The target is a HEPN domain-containing protein from a Planctomycetota bacterium.

Target sequence: MKKDVQKHLESAEDFLRESEYLYSGGFFRGTIGRAYYAMFHAATALLLHKGIERSSHHAIISAFGEYLAQPRVVDPKFHKYFIEAFTLRNDCDYLAPFAPEEAQARTTLQRAREFVATCRELCL

Starting binder sequence: SEELAEEVSDAMYAAYSKKMEKAKAEGGGDDDAEEILRDLTKAFKKFSRSYKGMSKEQLEALKNALLQ

Folding the sequences together gives this model.
């Protein structure tokens, strides 16, 4: 496994652990933000493993769809989950007047666990 | 219900995917792809804030409209 792929997978696992901790403490905005970053790093790792490099959030999300979800290298549900987490994280970061619910944080974290595991498996 | 709300978001993603395929087929670039993605994120945001106030009939109608 290439060094930069491994670094991104390690970052993804670190963000998952942070997300788990924040969720257990009732910090649902933080849970969602860290869960999204876990997905982002896992997606970046898998794309790099396939020889694809991008440098922005939108470019990574779009490349994930084009090169991984569309050809069914991953289940397209993971691309949907990635976009939903991105959307929810942006909403939480933009001085939004309401806080996310526990169910939103729990669902995002559960999806991030599955997402990261799938990406890690495909990098082996 | 939560299941029907998930079906609506699945339909939103399917409509997005169809738009992305069409844009690529027509020679669209990275700017077109980013715009279509932003449209999906706006739709997801609006729906996530409003679906609990929608009836099952309204959710079903929205799903069916998106799948056309």
């Amino acid at each position: 496994m290439k060094k930069d792929v491994q670094k991104h997978l390690e970052s993804a696992e670190d963000f998952l652990r942070e997300s788990e901790y924040l969720y257990s403490g009732g910090f649902f905005r933080g849970t969602i933000g860290r869960a999204y970053y876990a997905m982002f790093h896992a997606a970046t790792a898998l794309l790099l493993h396939k020889g694809i490099e991008r440098s922005s959030h939108h470019a990574i999300i779009s490349a994930f769809g084009e090169y991984l979800a569309q050809p069914r290298v991953v289940d397209p549900k993971f691309h949907k989950y990635f976009i939903e987490a991105f959307t929810l994280r942006n909403d939480c970061d933009y001085l939004a007047p309401f806080a996310p619910e526990e169910a939103q944080a729990r669902t995002t974290l559960q999806r991030a666990r599955e997402f990261v595991a799938t990406c890690r498996e495909l990098c082996l | 219900s939560e299941e029907l709300a998930e079906e609506v978001s699945d339909a939103m993603y399917a409509a997005y995917s169809k738009k992305m395929e069409k844009a690529k087929a027509e020679g669209g670039g990275d700017d077109d792809a980013e715009e279509i993605l932003r449209d999906l994120t706006k739709a997801f945001k609006k729906f996530s804030r409003s679906y609990k106030g929608m009836s099952k009939e309204q959710l079903e109608a929205l799903k069916n409209a998106l799948l056309q």

All structures and outcomes here are computed predictions, with nothing measured in a lab.

## Mutant 1

Q: Binder Glu6 forms salt bridges with target Lys80 and Arg111, Tyr16 rests on target His79 and Ile83, and Arg49 meets target Asp91 and Phe98. Which way does predicted binding move with E6D, Y16I and R49I?

A: Sharply downward, so the starting design remains the baseline. No reliable pose emerges, and no single replacement can be blamed.

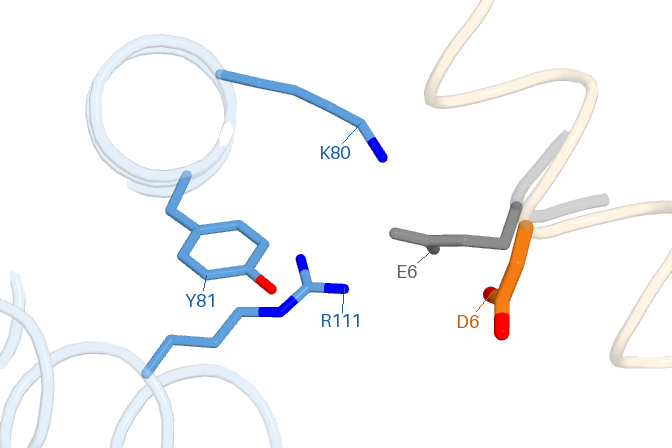
E6D overlaid on the baseline pose, with the old side chain gray, the new one orange, and target Lys80 and Arg111 blue. Dashes in these pictures mark polar contacts in a single prediction; the text goes by what most predictions agree on, which may be fewer bonds.

## Mutant 2

Q: Binder Tyr13 hydrogen-bonds to target His79, Ala33 grazes target Ser62, and Phe44 lies against target Ile83 and Glu84. Is the Y13E, A33Q, F44V mutant predicted to bind worse than the baseline?

A: Yes, far worse. Its placement is uncertain, possibly because two aromatic rings are lost together.

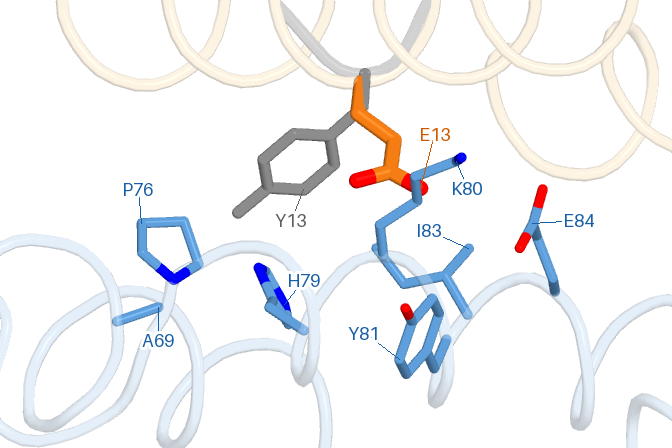
Y13E overlaid on the baseline pose, near target His79, Lys80 and Ile83.

## Mutant 3

Q: Binder Ser9 hydrogen-bonds to target Lys80. Is modelled binding weaker or stronger with S9T?

A: Stronger, and S9T joins the baseline. Threonine keeps the hydrogen bond, so the contacts do not explain the gain, though its methyl group may steady the hydroxyl.

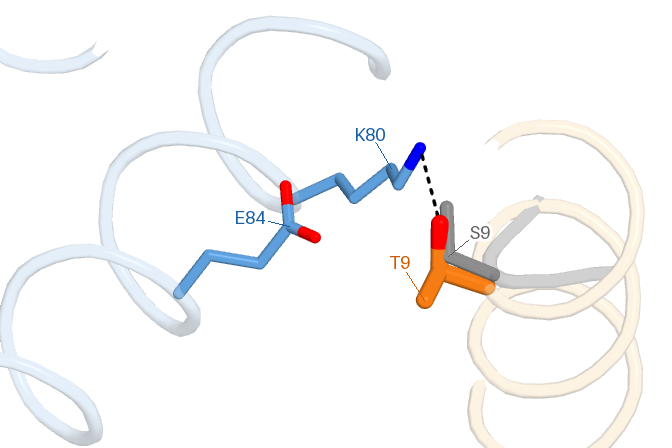
S9T beside target Lys80 and Glu84.

## Mutant 4

Q: Binder Glu21 only brushes target Gln70. Does E21Q hurt predicted binding?

A: No, it is essentially neutral and is not kept. Gln21 settles against target Gln70, but this contact seems to add little.

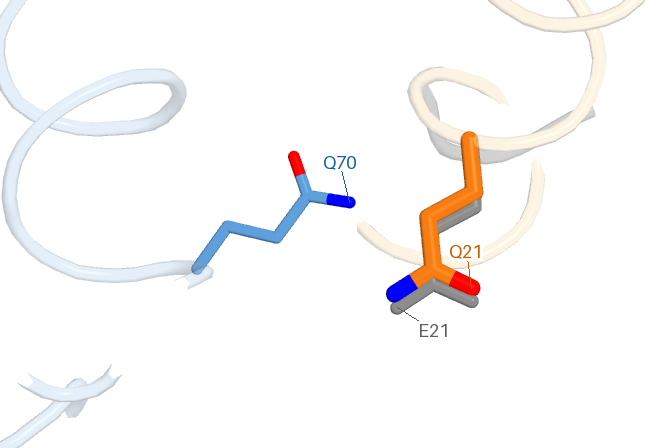
E21Q beside target Gln70.

## Mutant 5

Q: Binder Thr9 hydrogen-bonds to target Lys80. Assume T9E is introduced: is binding predicted to drop?

A: Yes, steeply, and Thr9 stays. No dependable pose is found. Glutamate could pair with lysine, but here it may be too long or be repelled by target Glu84.

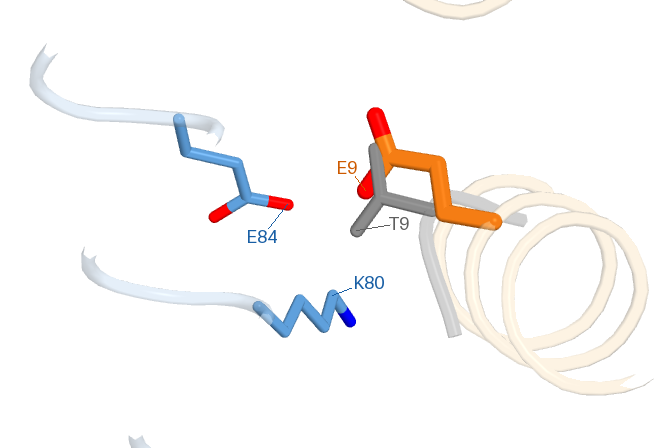
T9E with target Lys80 and Glu84.

## Mutant 6

Q: Binder Lys24 forms a salt bridge with target Glu66, Arg38 leans on target His58, and Ser48 has no consistent partner. In which direction do K24P, R38L and S48A move computed binding?

A: Far downward, and all are discarded. Leu38 still meets target His58, while Pro24 and Ala48 make no lasting contact. Proline removes the salt bridge and may distort the first helix, though its effect is not isolated.

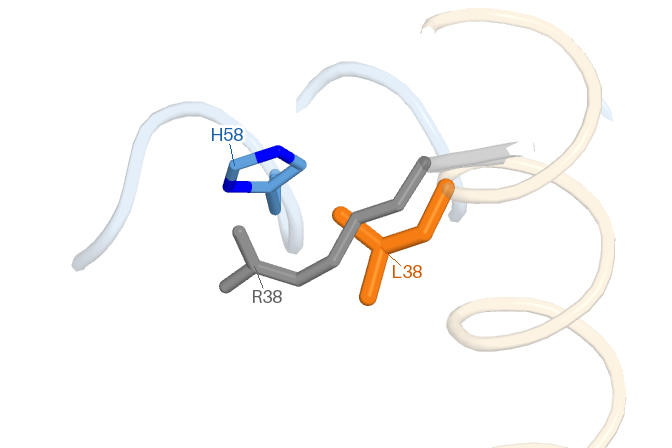
R38L beside target His58.

## Mutant 7

Q: Binder Ala33 lightly touches target Ser62. Is A33E expected to bind worse than the baseline?

A: Yes, it is worse. Glu33 lies near target Glu66, and binder Arg38 loses contact with target His58. Repulsion between the two acids plausibly shifts this end of the second helix.

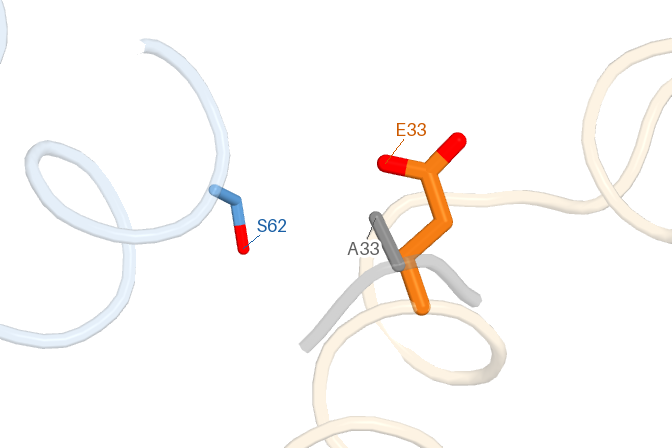
A33E beside target Ser62.

## Mutant 8

Q: Binder Phe44 covers target Ile83, Glu84 and Thr87. Weaker or stronger: predicted binding with F44L?

A: Much weaker, so Phe44 stays. The binder has no trustworthy placement, suggesting that this baseline depends on the ring's broad surface.

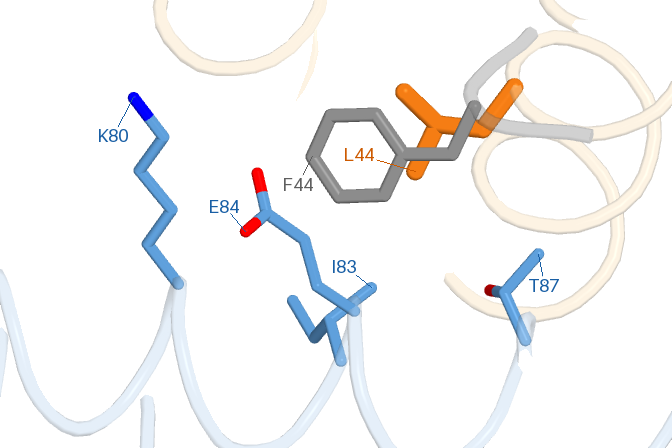
F44L among target Ile83, Glu84 and Thr87.

## Mutant 9

Q: Binder Glu34 touches target His58, Leu37 nestles against target His58, Ile61 and Ile83, and Arg49 meets target Asp91 and Leu95. Do E34F, L37Q and R49W hurt modelled binding?

A: Yes, it suffers badly, and none is kept. Phe34 meets target Ala59 and Ser62, Gln37 hydrogen-bonds to the target backbone at His58 and Ser62, and Trp49 lies on target Leu95 and Phe98. Target Ile83 loses binder residues 13 and 37, and position 49 loses its salt bridge; these losses may outweigh the new contacts.

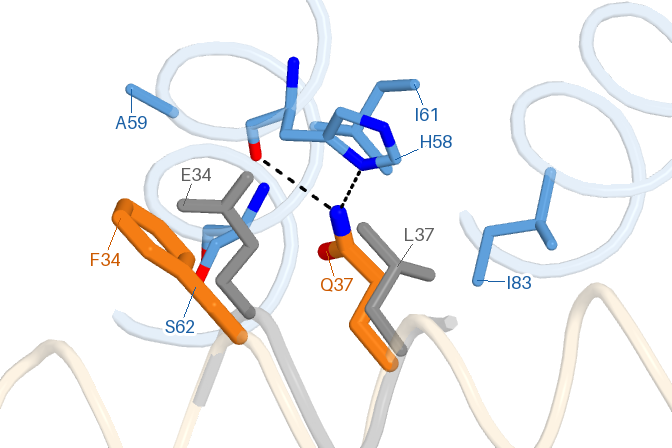
L37Q and E34F with target His58, Ala59, Ile61, Ser62 and Ile83.

## Mutant 10

Q: Binder Glu6 pairs with target Lys80 and Arg111, Phe44 covers the patch around target Ile83, and Arg49 pairs with target Asp91. With E6R, F44I and R49K, is binding predicted to drop?

A: Yes, far below the baseline, with no credible pose. Arg6 may be repelled by its basic neighbours on the target, although the other replacements could also contribute.

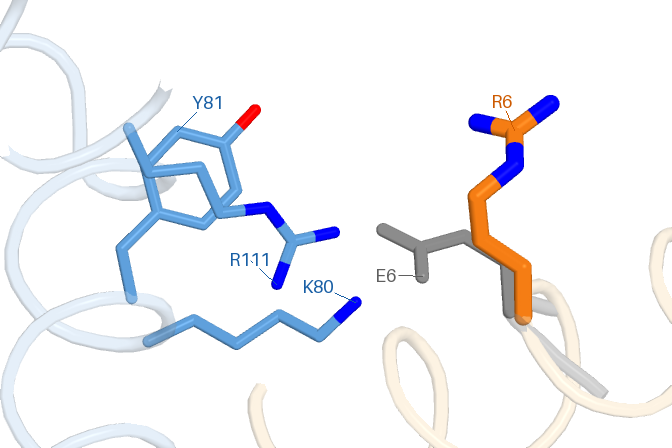
E6R overlaid on the baseline pose, near target Lys80 and Arg111.

## Mutant 11

Q: Binder Tyr13 lies against target His79, Lys80 and Ile83, hydrogen-bonding to the histidine. Which way does Y13F move predicted binding?

A: Sharply downward, so Tyr13 stays. Phe13 keeps that packing and adds target Pro76, but loses the hydrogen bond. Since only the hydroxyl is removed, that bond is probably important.

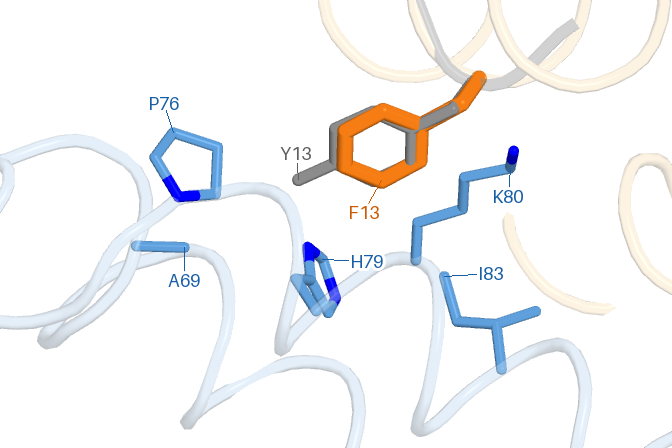
Y13F with target Pro76, His79, Lys80 and Ile83.

## Mutant 12

Q: Binder Glu6 and Asp10 both pair with target Lys80, while Glu21 skims target Gln70. Is the E6D, D10R, E21K mutant predicted to bind worse than the baseline?

A: Yes, much worse, and its pose is unresolved. Shortening one acid and reversing another's charge may undo the pairing around target Lys80.

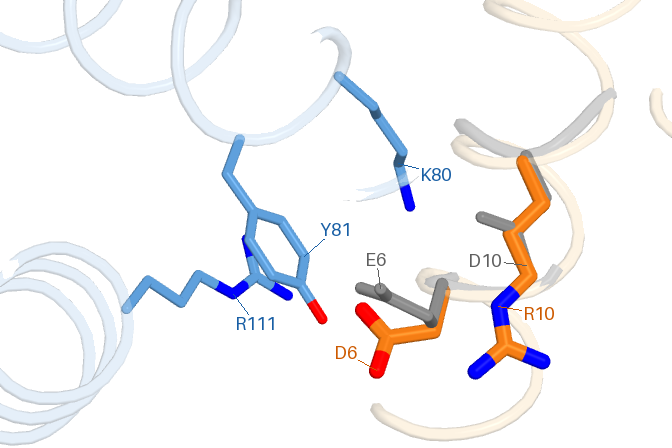
E6D and D10R overlaid on the baseline pose, near target Lys80 and Arg111.

## Mutant 13

Q: Binder Tyr13 hydrogen-bonds to target His79, Glu34 touches target His58, and Phe44 covers target Ile83, Glu84 and Thr87. Is computed binding weaker or stronger with Y13H, E34L and F44Y?

A: Far weaker, and the baseline stands. There is no reliable pose to explain why, but simply keeping rings at positions 13 and 44 is insufficient here.

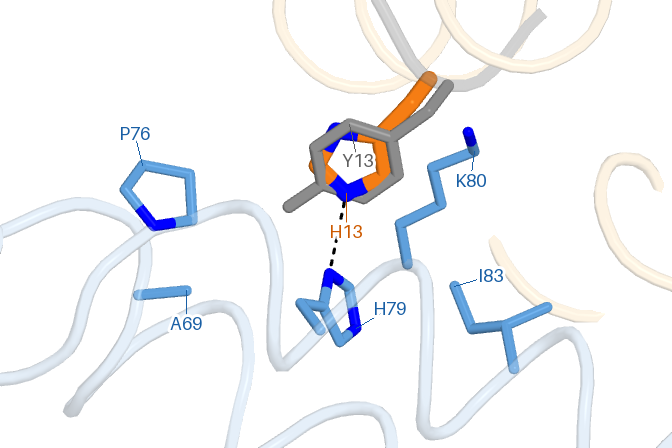
Y13H with target His79, Lys80 and Ile83.

## Mutant 14

Q: Binder Leu37 fits against target His58, Ile61 and Ile83. Does L37W hurt predicted binding?

A: Yes, it suffers, and Leu37 stays. Trp37 meets target Ser62 and His79 instead. Among other shifts, binder Asp30 gains a salt bridge to target Arg54, but binder Tyr13, Tyr16 and Phe44 lose target Ile83, His79 and Thr87, respectively. The bulky ring probably reseats the binder.

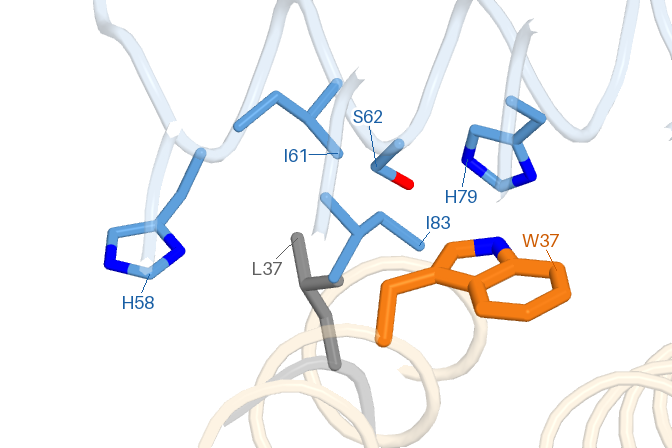
L37W among target His58, Ile61, Ser62, His79 and Ile83.

## Mutant 15

Q: Binder Thr41 touches target Phe86, Ser48 lacks a regular partner, and Arg49 meets target Asp91 and Leu95. Assume T41I, S48F and R49H are introduced: is binding predicted to drop?

A: No, it is predicted to rise, and all three enter the baseline. Ile41 contacts target Phe86 and Thr87, Phe48 covers target Glu84, Thr87 and Leu88, and His49 meets target Phe98. Added nonpolar packing may outweigh the lost Arg49 salt bridge, though no replacement can be credited alone.

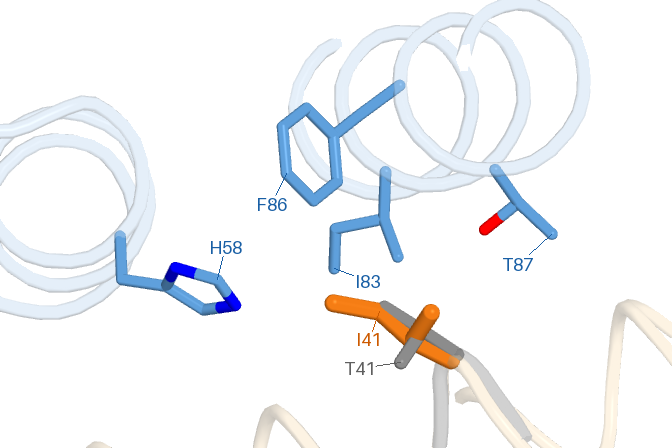
T41I with target Phe86 and Thr87.

## Mutant 16

Q: Binder Phe44 still covers target Ile83, Glu84 and Thr87. Which way does F44L move predicted binding from this baseline?

A: There is no clear change, and Phe44 is retained. Leu44 touches only target Glu84. The same replacement is very costly in mutant 8, so the new residues at 41, 48 and 49 probably reduce reliance on this ring.

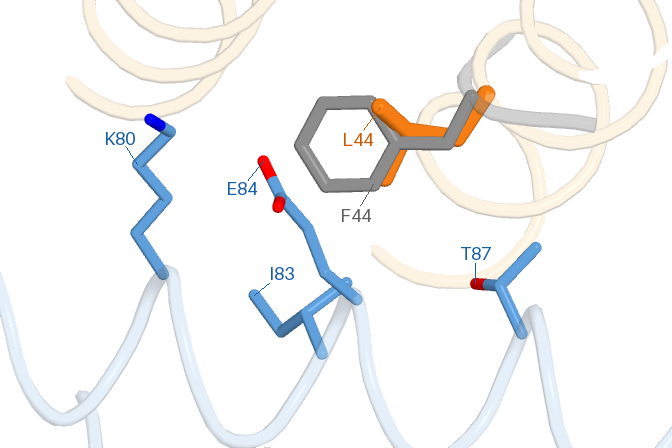
F44L beside target Ile83, Glu84 and Thr87.

## What the predictions favor

The best design carries S9T, T41I, S48F and R49H: SEELAEEVTDAMYAAYSKKMEKAKAEGGGDDDAEEILRDLIKAFKKFFHSYKGMSKEQLEALKNALLQ

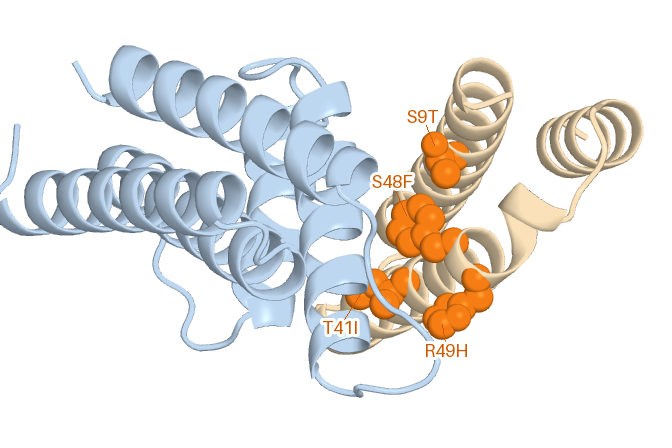
The final complex, with the target pale blue, the binder pale orange, and side chains that differ from the start as orange spheres.

On the binder's first helix, the predictions favor Thr9 facing target Lys80, and Tyr13 offering its hydroxyl to target His79. Acids at binder positions 6 and 10 complement the target's Lys80 and Arg111 patch, although neither is tested alone.

On the second helix, they favor a medium-sized hydrophobic residue, Leu37, against target His58, Ile61 and Ile83. Binder Ile41, Phe44 and Phe48 continue that nonpolar strip along the target helix from Ile83 to Leu88. Beside it, binder His49 meets target Phe98, and the unvaried binder Lys45 and Lys52 pair with target Asp91 and Glu101.

The predictions disfavor glutamate at binder position 9 or 33, removing the Tyr13 hydroxyl, and tryptophan at 37. Leucine at 44 is tolerated only once the replacements at 41, 48 and 49 are in place.